# Nanobody design against a DUF2007 domain-containing protein

The target is a DUF2007 domain-containing protein from unclassified Bacillota.

Target sequence: MFYCENCYLLNEENTCAFCGSRLTRGPKMDDYCFIGNKCSPWAEMYHGILKDDHIPVIIRQWSPRTAAYTGEVGTRTDFFVPYSELDHARQLEQALMDSSFEQPD

Starting nanobody, numbered sequentially along the chain: QVQLVESGGGLVQPGGSLRLSCAASGSIARIYEMGWYRQAPGEQRESVASMYSYGYTSYADSVKGRFTISRDNAKNTVALQMNSLKPEDTAVYYCHAFRIWKEFGAEYWGQGTQVTVSS

In silico complex, binder last:
Amino acid sequence: MFYCENCYLLNEENTCAFCGSRLTRGPKMDDYCFIGNKCSPWAEMYHGILKDDHIPVIIRQWSPRTAAYTGEVGTRTDFFVPYSELDHARQLEQALMDSSFEQPD
Amino acid sequence: QVQLVESGGGLVQPGGSLRLSCAASGSIARIYEMGWYRQAPGEQRESVASMYSYGYTSYADSVKGRFTISRDNAKNTVALQMNSLKPEDTAVYYCHAFRIWKEFGAEYWGQGTQVTVSS
Repeated sequence: MFYCENCYLLNEENTCAFCGSRLTRGPKMDDYCFIGNKCSPWAEMYHGILKDDHIPVIIRQWSPRTAAYTGEVGTRTDFFVPYSELDHARQLEQALMDSSFEQPD
Repeated sequence: QVQLVESGGGLVQPGGSLRLSCAASGSIARIYEMGWYRQAPGEQRESVASMYSYGYTSYADSVKGRFTISRDNAKNTVALQMNSLKPEDTAVYYCHAFRIWKEFGAEYWGQGTQVTVSS
């Protein structure tokens, strides 16, 4: 397992799948990992769940100019969590997706 | 820290083209996103185009198809090719970068470069 410092991503191989950089080390406990993005209302719900469980999280919000005045479309939130919390953050994400879609299992 | 310097602004006629460039200096590791914002007089600053380290690009709807963002990894620069310029593209254009530094999200802004589209 290798960590890309430029992409904030884990890789099984020593070459980053996204930027092509040679990777020389594994992740450290406090390395922040990109775990995806979400739009409203999932972004706000997920952020709240992470905060309620005391998971350190960094977010980056962005939107196309046109969507800004409506607040409905194009606003996306990128999420980053420490490697030490990665599995926990993904379990909370799965629980959110399961309950929000009202799908069996 | 990261310092951003824009260049390439100026005056151009409608339908013309300009190329903006932004050079990052200092410690450039871990830059997740680089891009361009603009602000017209009396308006809020708005995102124009962004390029992410994982290869995704995004554009404001008003510039899609006319503007192209690109990155020169060797020079650690980002450029904005602006074609088919319209008077409503008149604004100060700012280079922007985002990274995670230690345990914080950090944003960096350039000083801005004026673009004026006028007869």

All structures here are predictions, and every binding outcome is computed from them rather than measured.

## The CDR loops and the target surface

Q: What does R30S, in the binder's CDR1, do to predicted binding?

A: The variant is a poorer predicted binder than the starting design, which stays as the parent. R30 lies against target E5 and forms a salt bridge with it, while its backbone hydrogen-bonds to target Y8. It also sits near the like charge of target R25. Serine removes that possible repulsion but cannot form the salt bridge. The variant has no reliably modelled binding position, so the cause of the loss is uncertain.

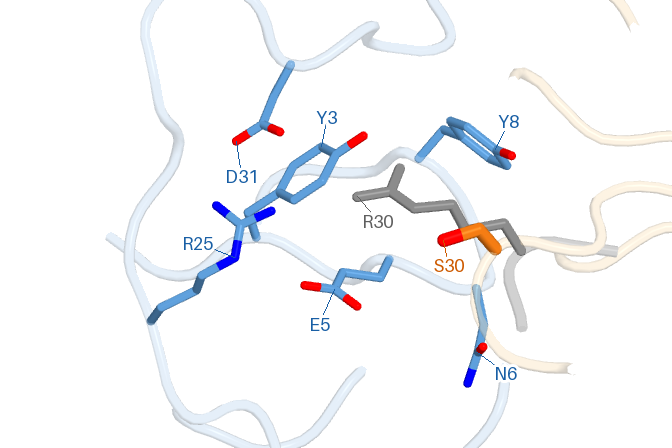
R30S near target E5, Y8 and R25, with the old side chain in gray, the new one in orange and target residues in blue. Only one of the repeated predictions is pictured each time, with dashes for its possible hydrogen bonds; the discussion ignores those that don't recur across predictions.

Q: How does S58Y, in the binder's CDR2, compare with the parent?

A: It outperforms the parent in silico and takes its place. S58 only grazes W62, a tryptophan on a target strand, whereas Y58 rests against it. The larger aromatic side chain probably helps by covering ring surface that serine can hardly reach.

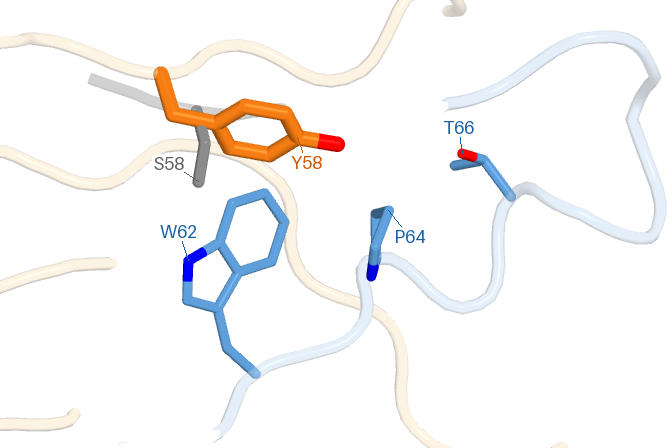
S58Y with target W62, P64 and T66.

Q: What is expected of F104D, in the binder's CDR3?

A: This replacement is expected to reduce affinity sharply and is not kept. F104 makes only a glancing contact with target I58, yet with aspartate the complex cannot be modelled with confidence. So small a contact hardly explains the loss. The target sequence has more acidic than basic residues, so an added negative charge may be unwelcome.

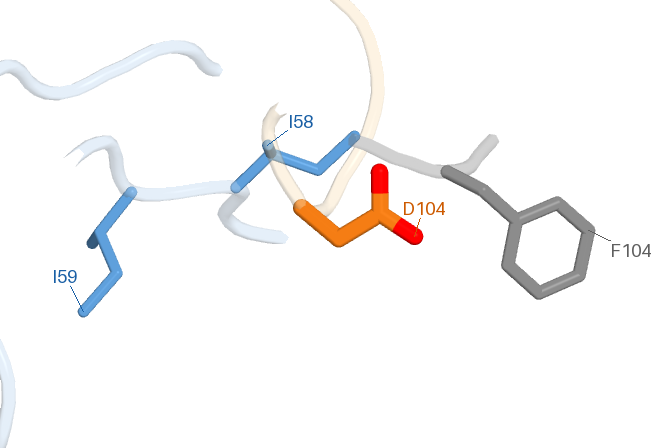
F104D laid onto the parent's pose, beside target I58 and I59.

Q: How does the binder fare with Y32N in CDR1?

A: It is a much poorer predicted binder, and the parent stands. Binder Y32 nestles against the rings of target Y8 and F80 and hydrogen-bonds to target D78, all on strands. Asparagine can form hydrogen bonds, but it is shorter and has no ring. The loss of reach and aromatic surface may be why no dependable docking emerges.

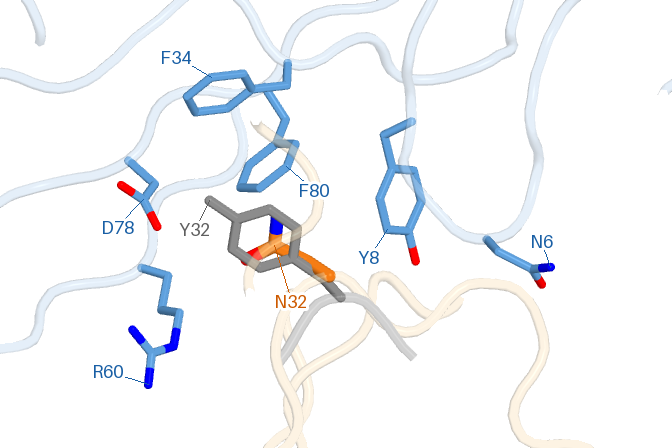
Y32N with target Y8, F34, D78 and F80.

Q: What follows from Y56W, in the binder's CDR2?

A: The variant underperforms badly in silico, so Y56 stays. In this parent the tyrosine just brushes target R76, and with tryptophan the binder's placement becomes uncertain. The bulkier double ring may not fit, although the sparse contacts do not establish a cause.

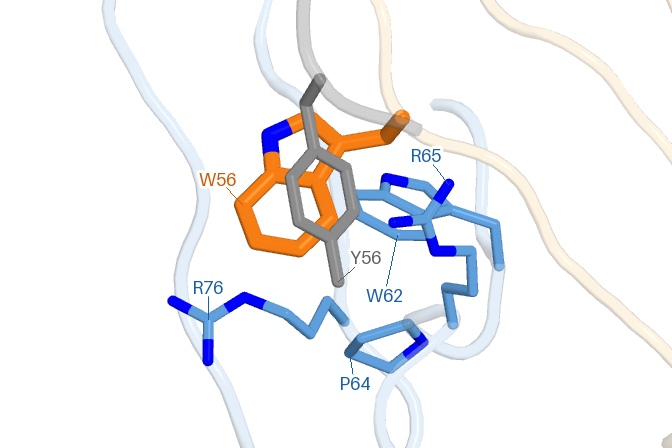
Y56W with target W62, P64, R65 and R76.

## CDR3, its neighbouring loops and the target's strands

Q: What does F104R do in the binder's CDR3?

A: It is expected to enhance affinity, and the new parent carries S58Y/F104R. Arginine skims target I58 just as phenylalanine does, so direct contacts do not account for the gain. Taken with F104D, the result suggests a longer-range preference for positive charge at this position, which would suit an acidic target.

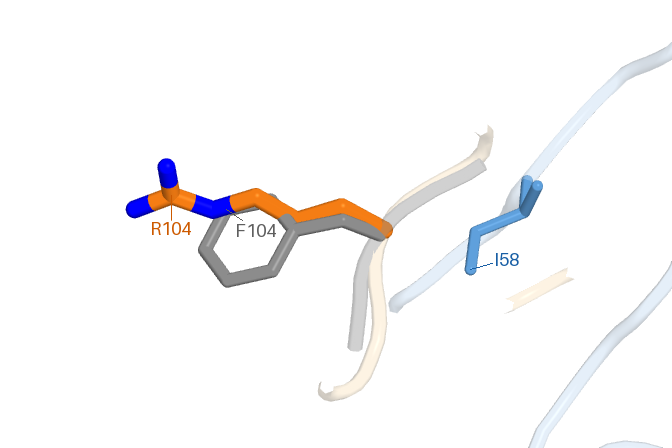
F104R beside target I58.

Q: How does F98H, in the binder's CDR3, turn out?

A: The result is a far poorer predicted binder, and the replacement is dropped. F98 lies against target R60 and F80. A phenyl ring suits both, since it can cover an arginine side chain and meet another aromatic ring. Histidine is smaller and more polar, which may explain why the prediction finds no convincing arrangement for the complex.

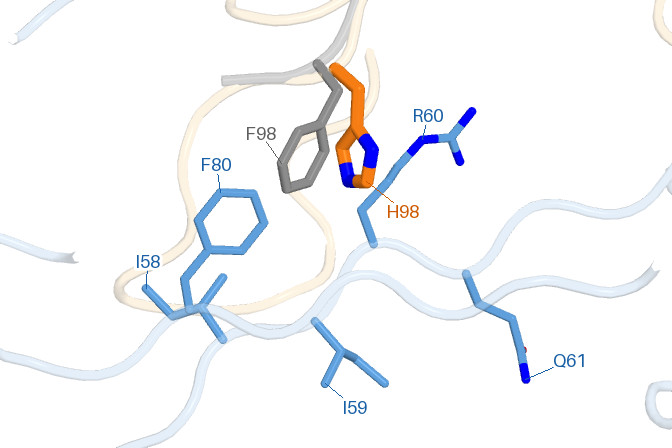
F98H laid onto the parent's pose, near target I58, R60 and F80.

Q: What is the effect of Y52T, in the binder's CDR2?

A: This variant is a better predicted binder and becomes the parent, now S58Y/F104R/Y52T. Y52 hydrogen-bonds to target R76, while the smaller threonine gives up that bond and only lightly touches target D78.

Other contacts rearrange too. Binder Y58 now lies against R76. Binder S47, in the framework, trades hydrogen bonds with target W62 and the P64 backbone for one with the target S63 backbone, and binder Y54 loses contact with target C7. The benefit may come from giving neighbouring side chains room to settle, since threonine itself adds little contact.

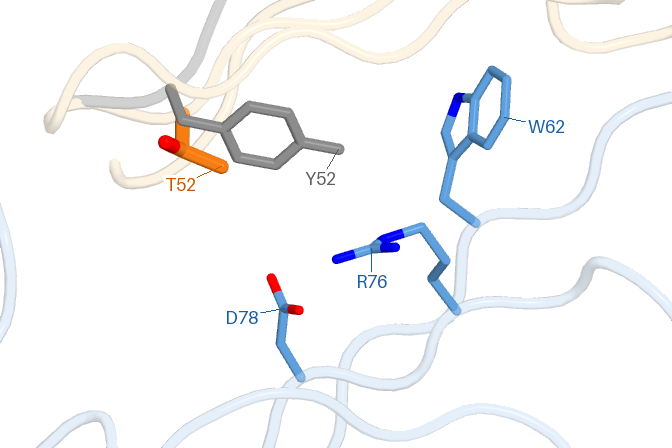
Y52T with target W62, R76 and D78.

Q: What happens with F98L in the binder's CDR3?

A: A large reduction in affinity is expected, so F98 is retained. In this parent its ring rests on target R60. Leucine is also hydrophobic, but it yields no trustworthy model of the complex. Together with F98H, this suggests that the site needs a side chain that is both flat and nonpolar.

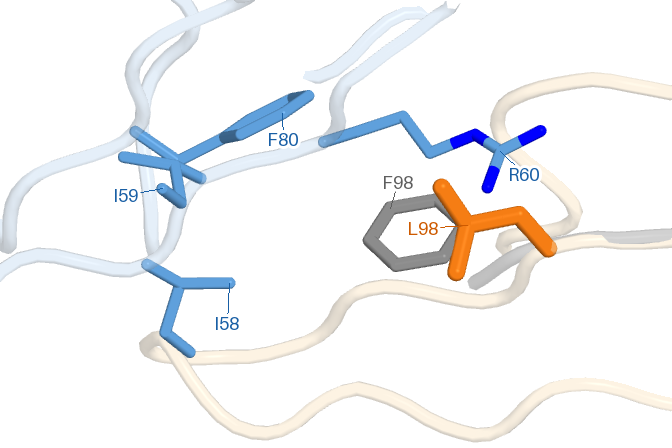
F98L laid onto the parent's pose, near target I58, R60 and F80.

Q: How does R30Y, in the binder's CDR1, compare?

A: In silico it underperforms the parent by a wide margin and is set aside. R30 still has its salt bridge to target E5 and its backbone hydrogen bond to target Y8. Tyrosine substitutes a rigid, neutral ring for a flexible, charged chain, and the binding position becomes unreliable. As with serine, the salt bridge may be lost with nothing to compensate, and the ring could also be awkward to accommodate.

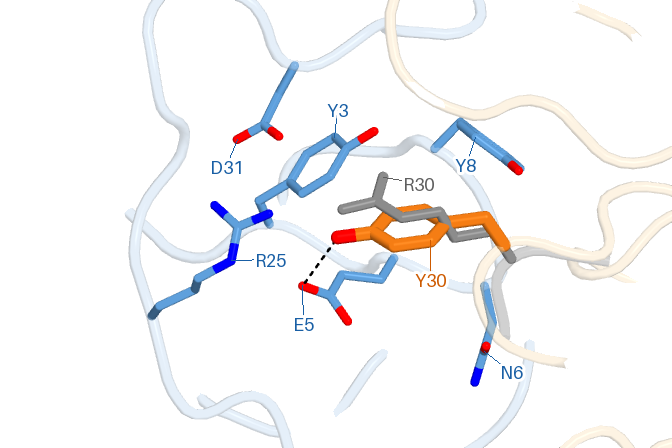
R30Y with target E5, N6, Y8 and R25.

Q: What does I100F do in the binder's CDR3?

A: It makes a much poorer predicted binder, leaving the parent unchanged. I100 fits among target Y8, Y32, I58 and F80, and its backbone hydrogen-bonds to Y8. Phenylalanine is nonpolar enough for these surroundings, yet the variant does not dock convincingly. The likely problem is shape, with a broad ring crowding a space that suits branched isoleucine.

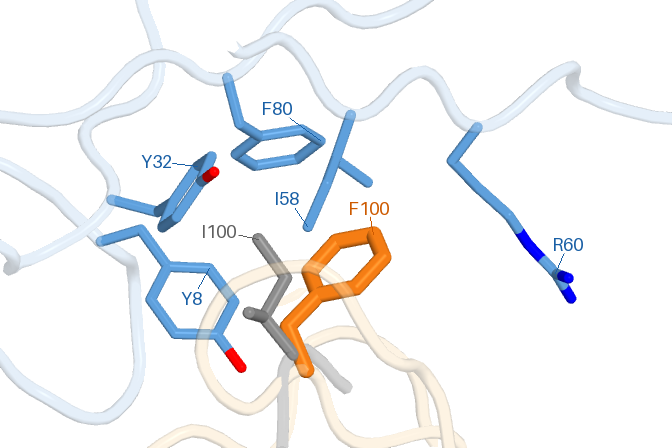
I100F among target Y8, Y32, I58 and F80.

Q: What is the outcome of S50F, in the binder's CDR2?

A: It performs about the same as the parent in silico and is not carried forward. S50 is barely in reach of target W62, while F50 lies firmly against it. However, binder Y58 loses its contact with target R76. Binder S47 returns from the target S63 backbone to its bonds with W62 and P64, and binder Y54 regains target C7. These gains and losses may cancel, so an extra ring against W62 is not automatically an advantage.

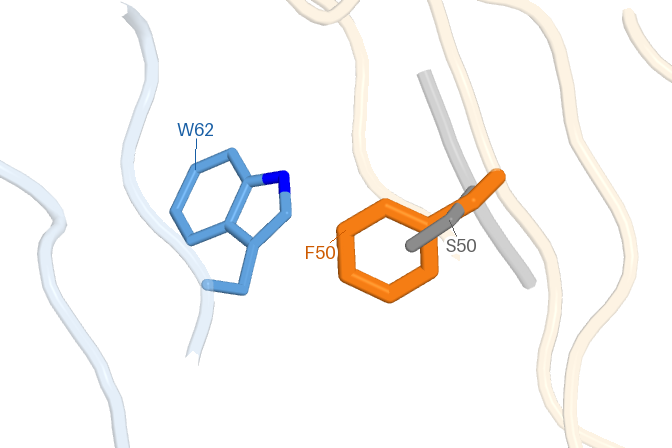
S50F beside target W62.

## CDR1 and the surface around target Y8

Q: How does Y32N in the binder's CDR1 fare on the S58Y/F104R/Y52T parent?

A: Again it is expected to reduce affinity greatly, and tyrosine stays. Binder Y32 here lies against target Y8, D78 and F80 and keeps its hydrogen bond to D78. With asparagine, the complex is once more too uncertain to interpret. The same result on two parents suggests that the replacements in CDR2 and CDR3 do not lessen the need for this ring.

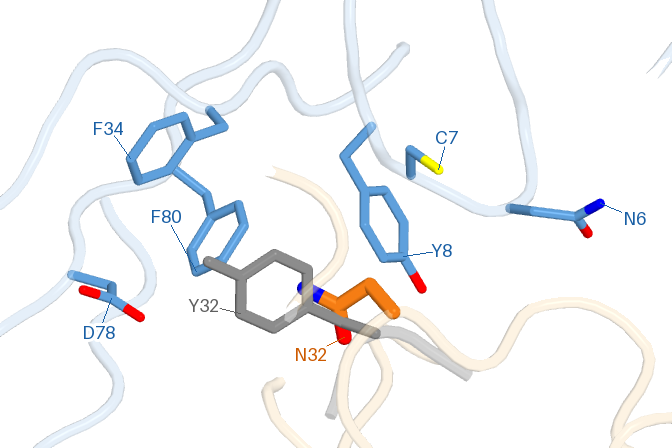
Y32N with target Y8, F34, D78 and F80.

Q: What does R30G, in the binder's CDR1, change?

A: Predicted affinity is essentially unchanged, and the parent keeps R30. Glycine loses the contact and salt bridge with target E5, but it also removes the positive charge near target R25. Its backbone keeps the hydrogen bond to target Y8 and adds one to target N6.

The salt bridge is therefore dispensable in this variant. Serine and tyrosine also remove the charge, yet both underperform in silico, so relief from R25 is unlikely to be the whole explanation. Glycine's backbone freedom may let the loop compensate in a way that they cannot.

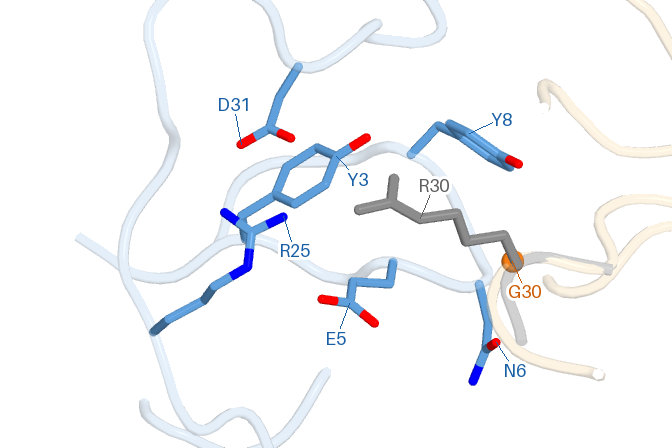
R30G with target E5, N6, Y8 and R25.

Q: What is predicted for Y32D, in the binder's CDR1?

A: The variant is a far poorer predicted binder and is discarded. Like asparagine, aspartate lacks the ring that meets target Y8 and F80, and no credible docking results. It would also put a negative charge near target D78, where tyrosine forms a hydrogen bond. Repulsion may add to the problem, but the neutral Y32N suggests that losing tyrosine is enough.

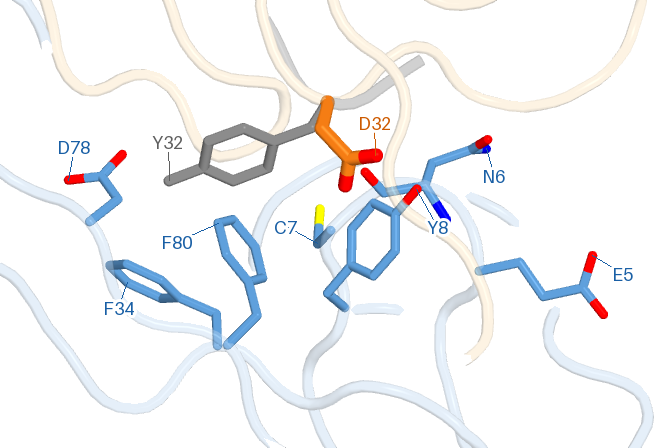
Y32D laid onto the parent's pose, near target Y8, D78 and F80.

## CDR2 and CDR3 around target L9 and Y8

Q: How does Y54F, in the binder's CDR2, perform?

A: It outperforms the parent in silico and is carried forward, giving S58Y/F104R/Y52T/Y54F. Y54 lies against target F18 and F34, and F54 keeps those contacts while also reaching target C7 and L9. Without its hydroxyl, the ring probably settles more easily into this largely nonpolar patch.

Neighbouring contacts may contribute as well. Binder Y32 now meets target F34, binder E33 gains a salt bridge to target R76, and binder S50 rests against target W62.

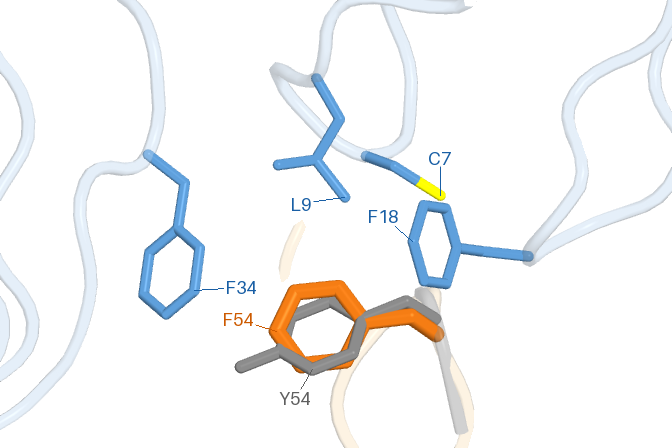
Y54F with target C7, L9, F18 and F34.

Q: What comes of R99Q, in the binder's CDR3?

A: A steep drop in affinity is expected, so the parent remains. R99 has only a marginal contact with target Y8, and Q99 has no consistent contact with the target, but the binder as a whole shifts.

Binder R30 loses its side-chain contact with target E5 and its backbone bond to target N6, instead lying against target Y8 and forming a salt bridge with target D31. Binder Y32 gains a backbone bond to Y8 but leaves target F34. R99's own contact does not explain so large an effect, though it may support the loop's shape or supply useful positive charge.

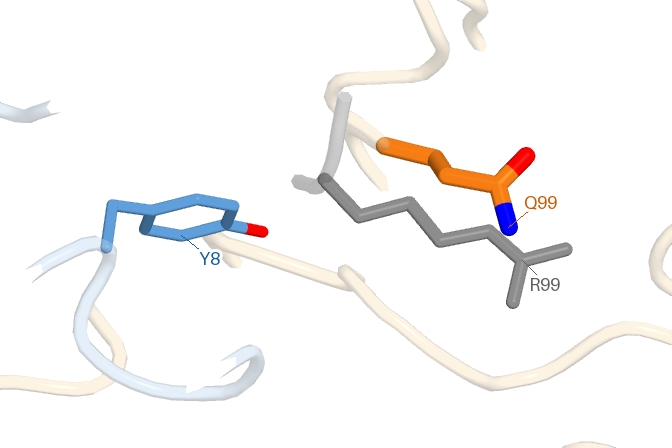
R99Q beside target Y8.

## The whole interface

The best design overall carries Y52T/Y54F/S58Y/F104R. It is a far better predicted binder than the starting nanobody, and its interface is modelled with confidence.

Final sequence: QVQLVESGGGLVQPGGSLRLSCAASGSIARIYEMGWYRQAPGEQRESVASMTSFGYTYYADSVKGRFTISRDNAKNTVALQMNSLKPEDTAVYYCHAFRIWKERGAEYWGQGTQVTVSS

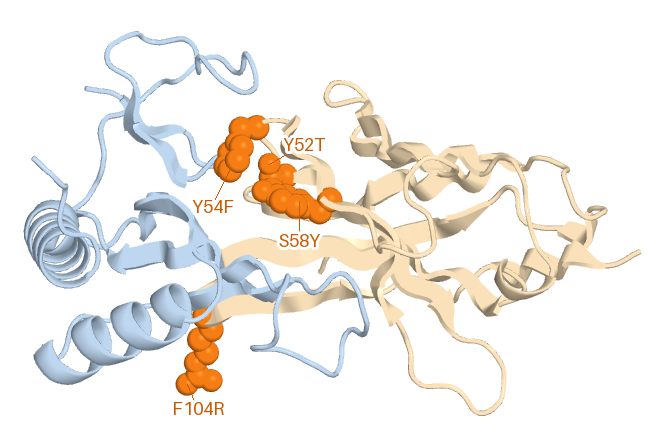
The whole final complex, with the target in pale blue, the binder in pale orange and the side chains that differ from the start as orange spheres.

The predictions favor a closely fitted core on the target's strands. Binder Y32 supplies a ring for target Y8, F34 and F80 and a hydrogen bond to D78. Binder I100 fills the space among target Y8, Y32, I58 and F80, and binder F98 covers target R60. Binder E33 and E107 form salt bridges with R60, and binder Y37 hydrogen-bonds to it, although no variant tests these positions.

In the binder's CDR2, the predictions favor a nonpolar ring at 54 for target C7, L9, F18 and F34, an aromatic side chain at 58 for target W62 and R76, and a small threonine at 52. In CDR3 they favor arginine at 99 and 104, despite little direct contact. Binder position 30 offers backbone bonds to target N6 and Y8 and accepts arginine or glycine.

The replacements to avoid in the binder, on these predictions, are short polar residues at 32, histidine or leucine at 98, bulkier rings at 56 and 100, serine or tyrosine at 30, glutamine at 99 and aspartate at 104.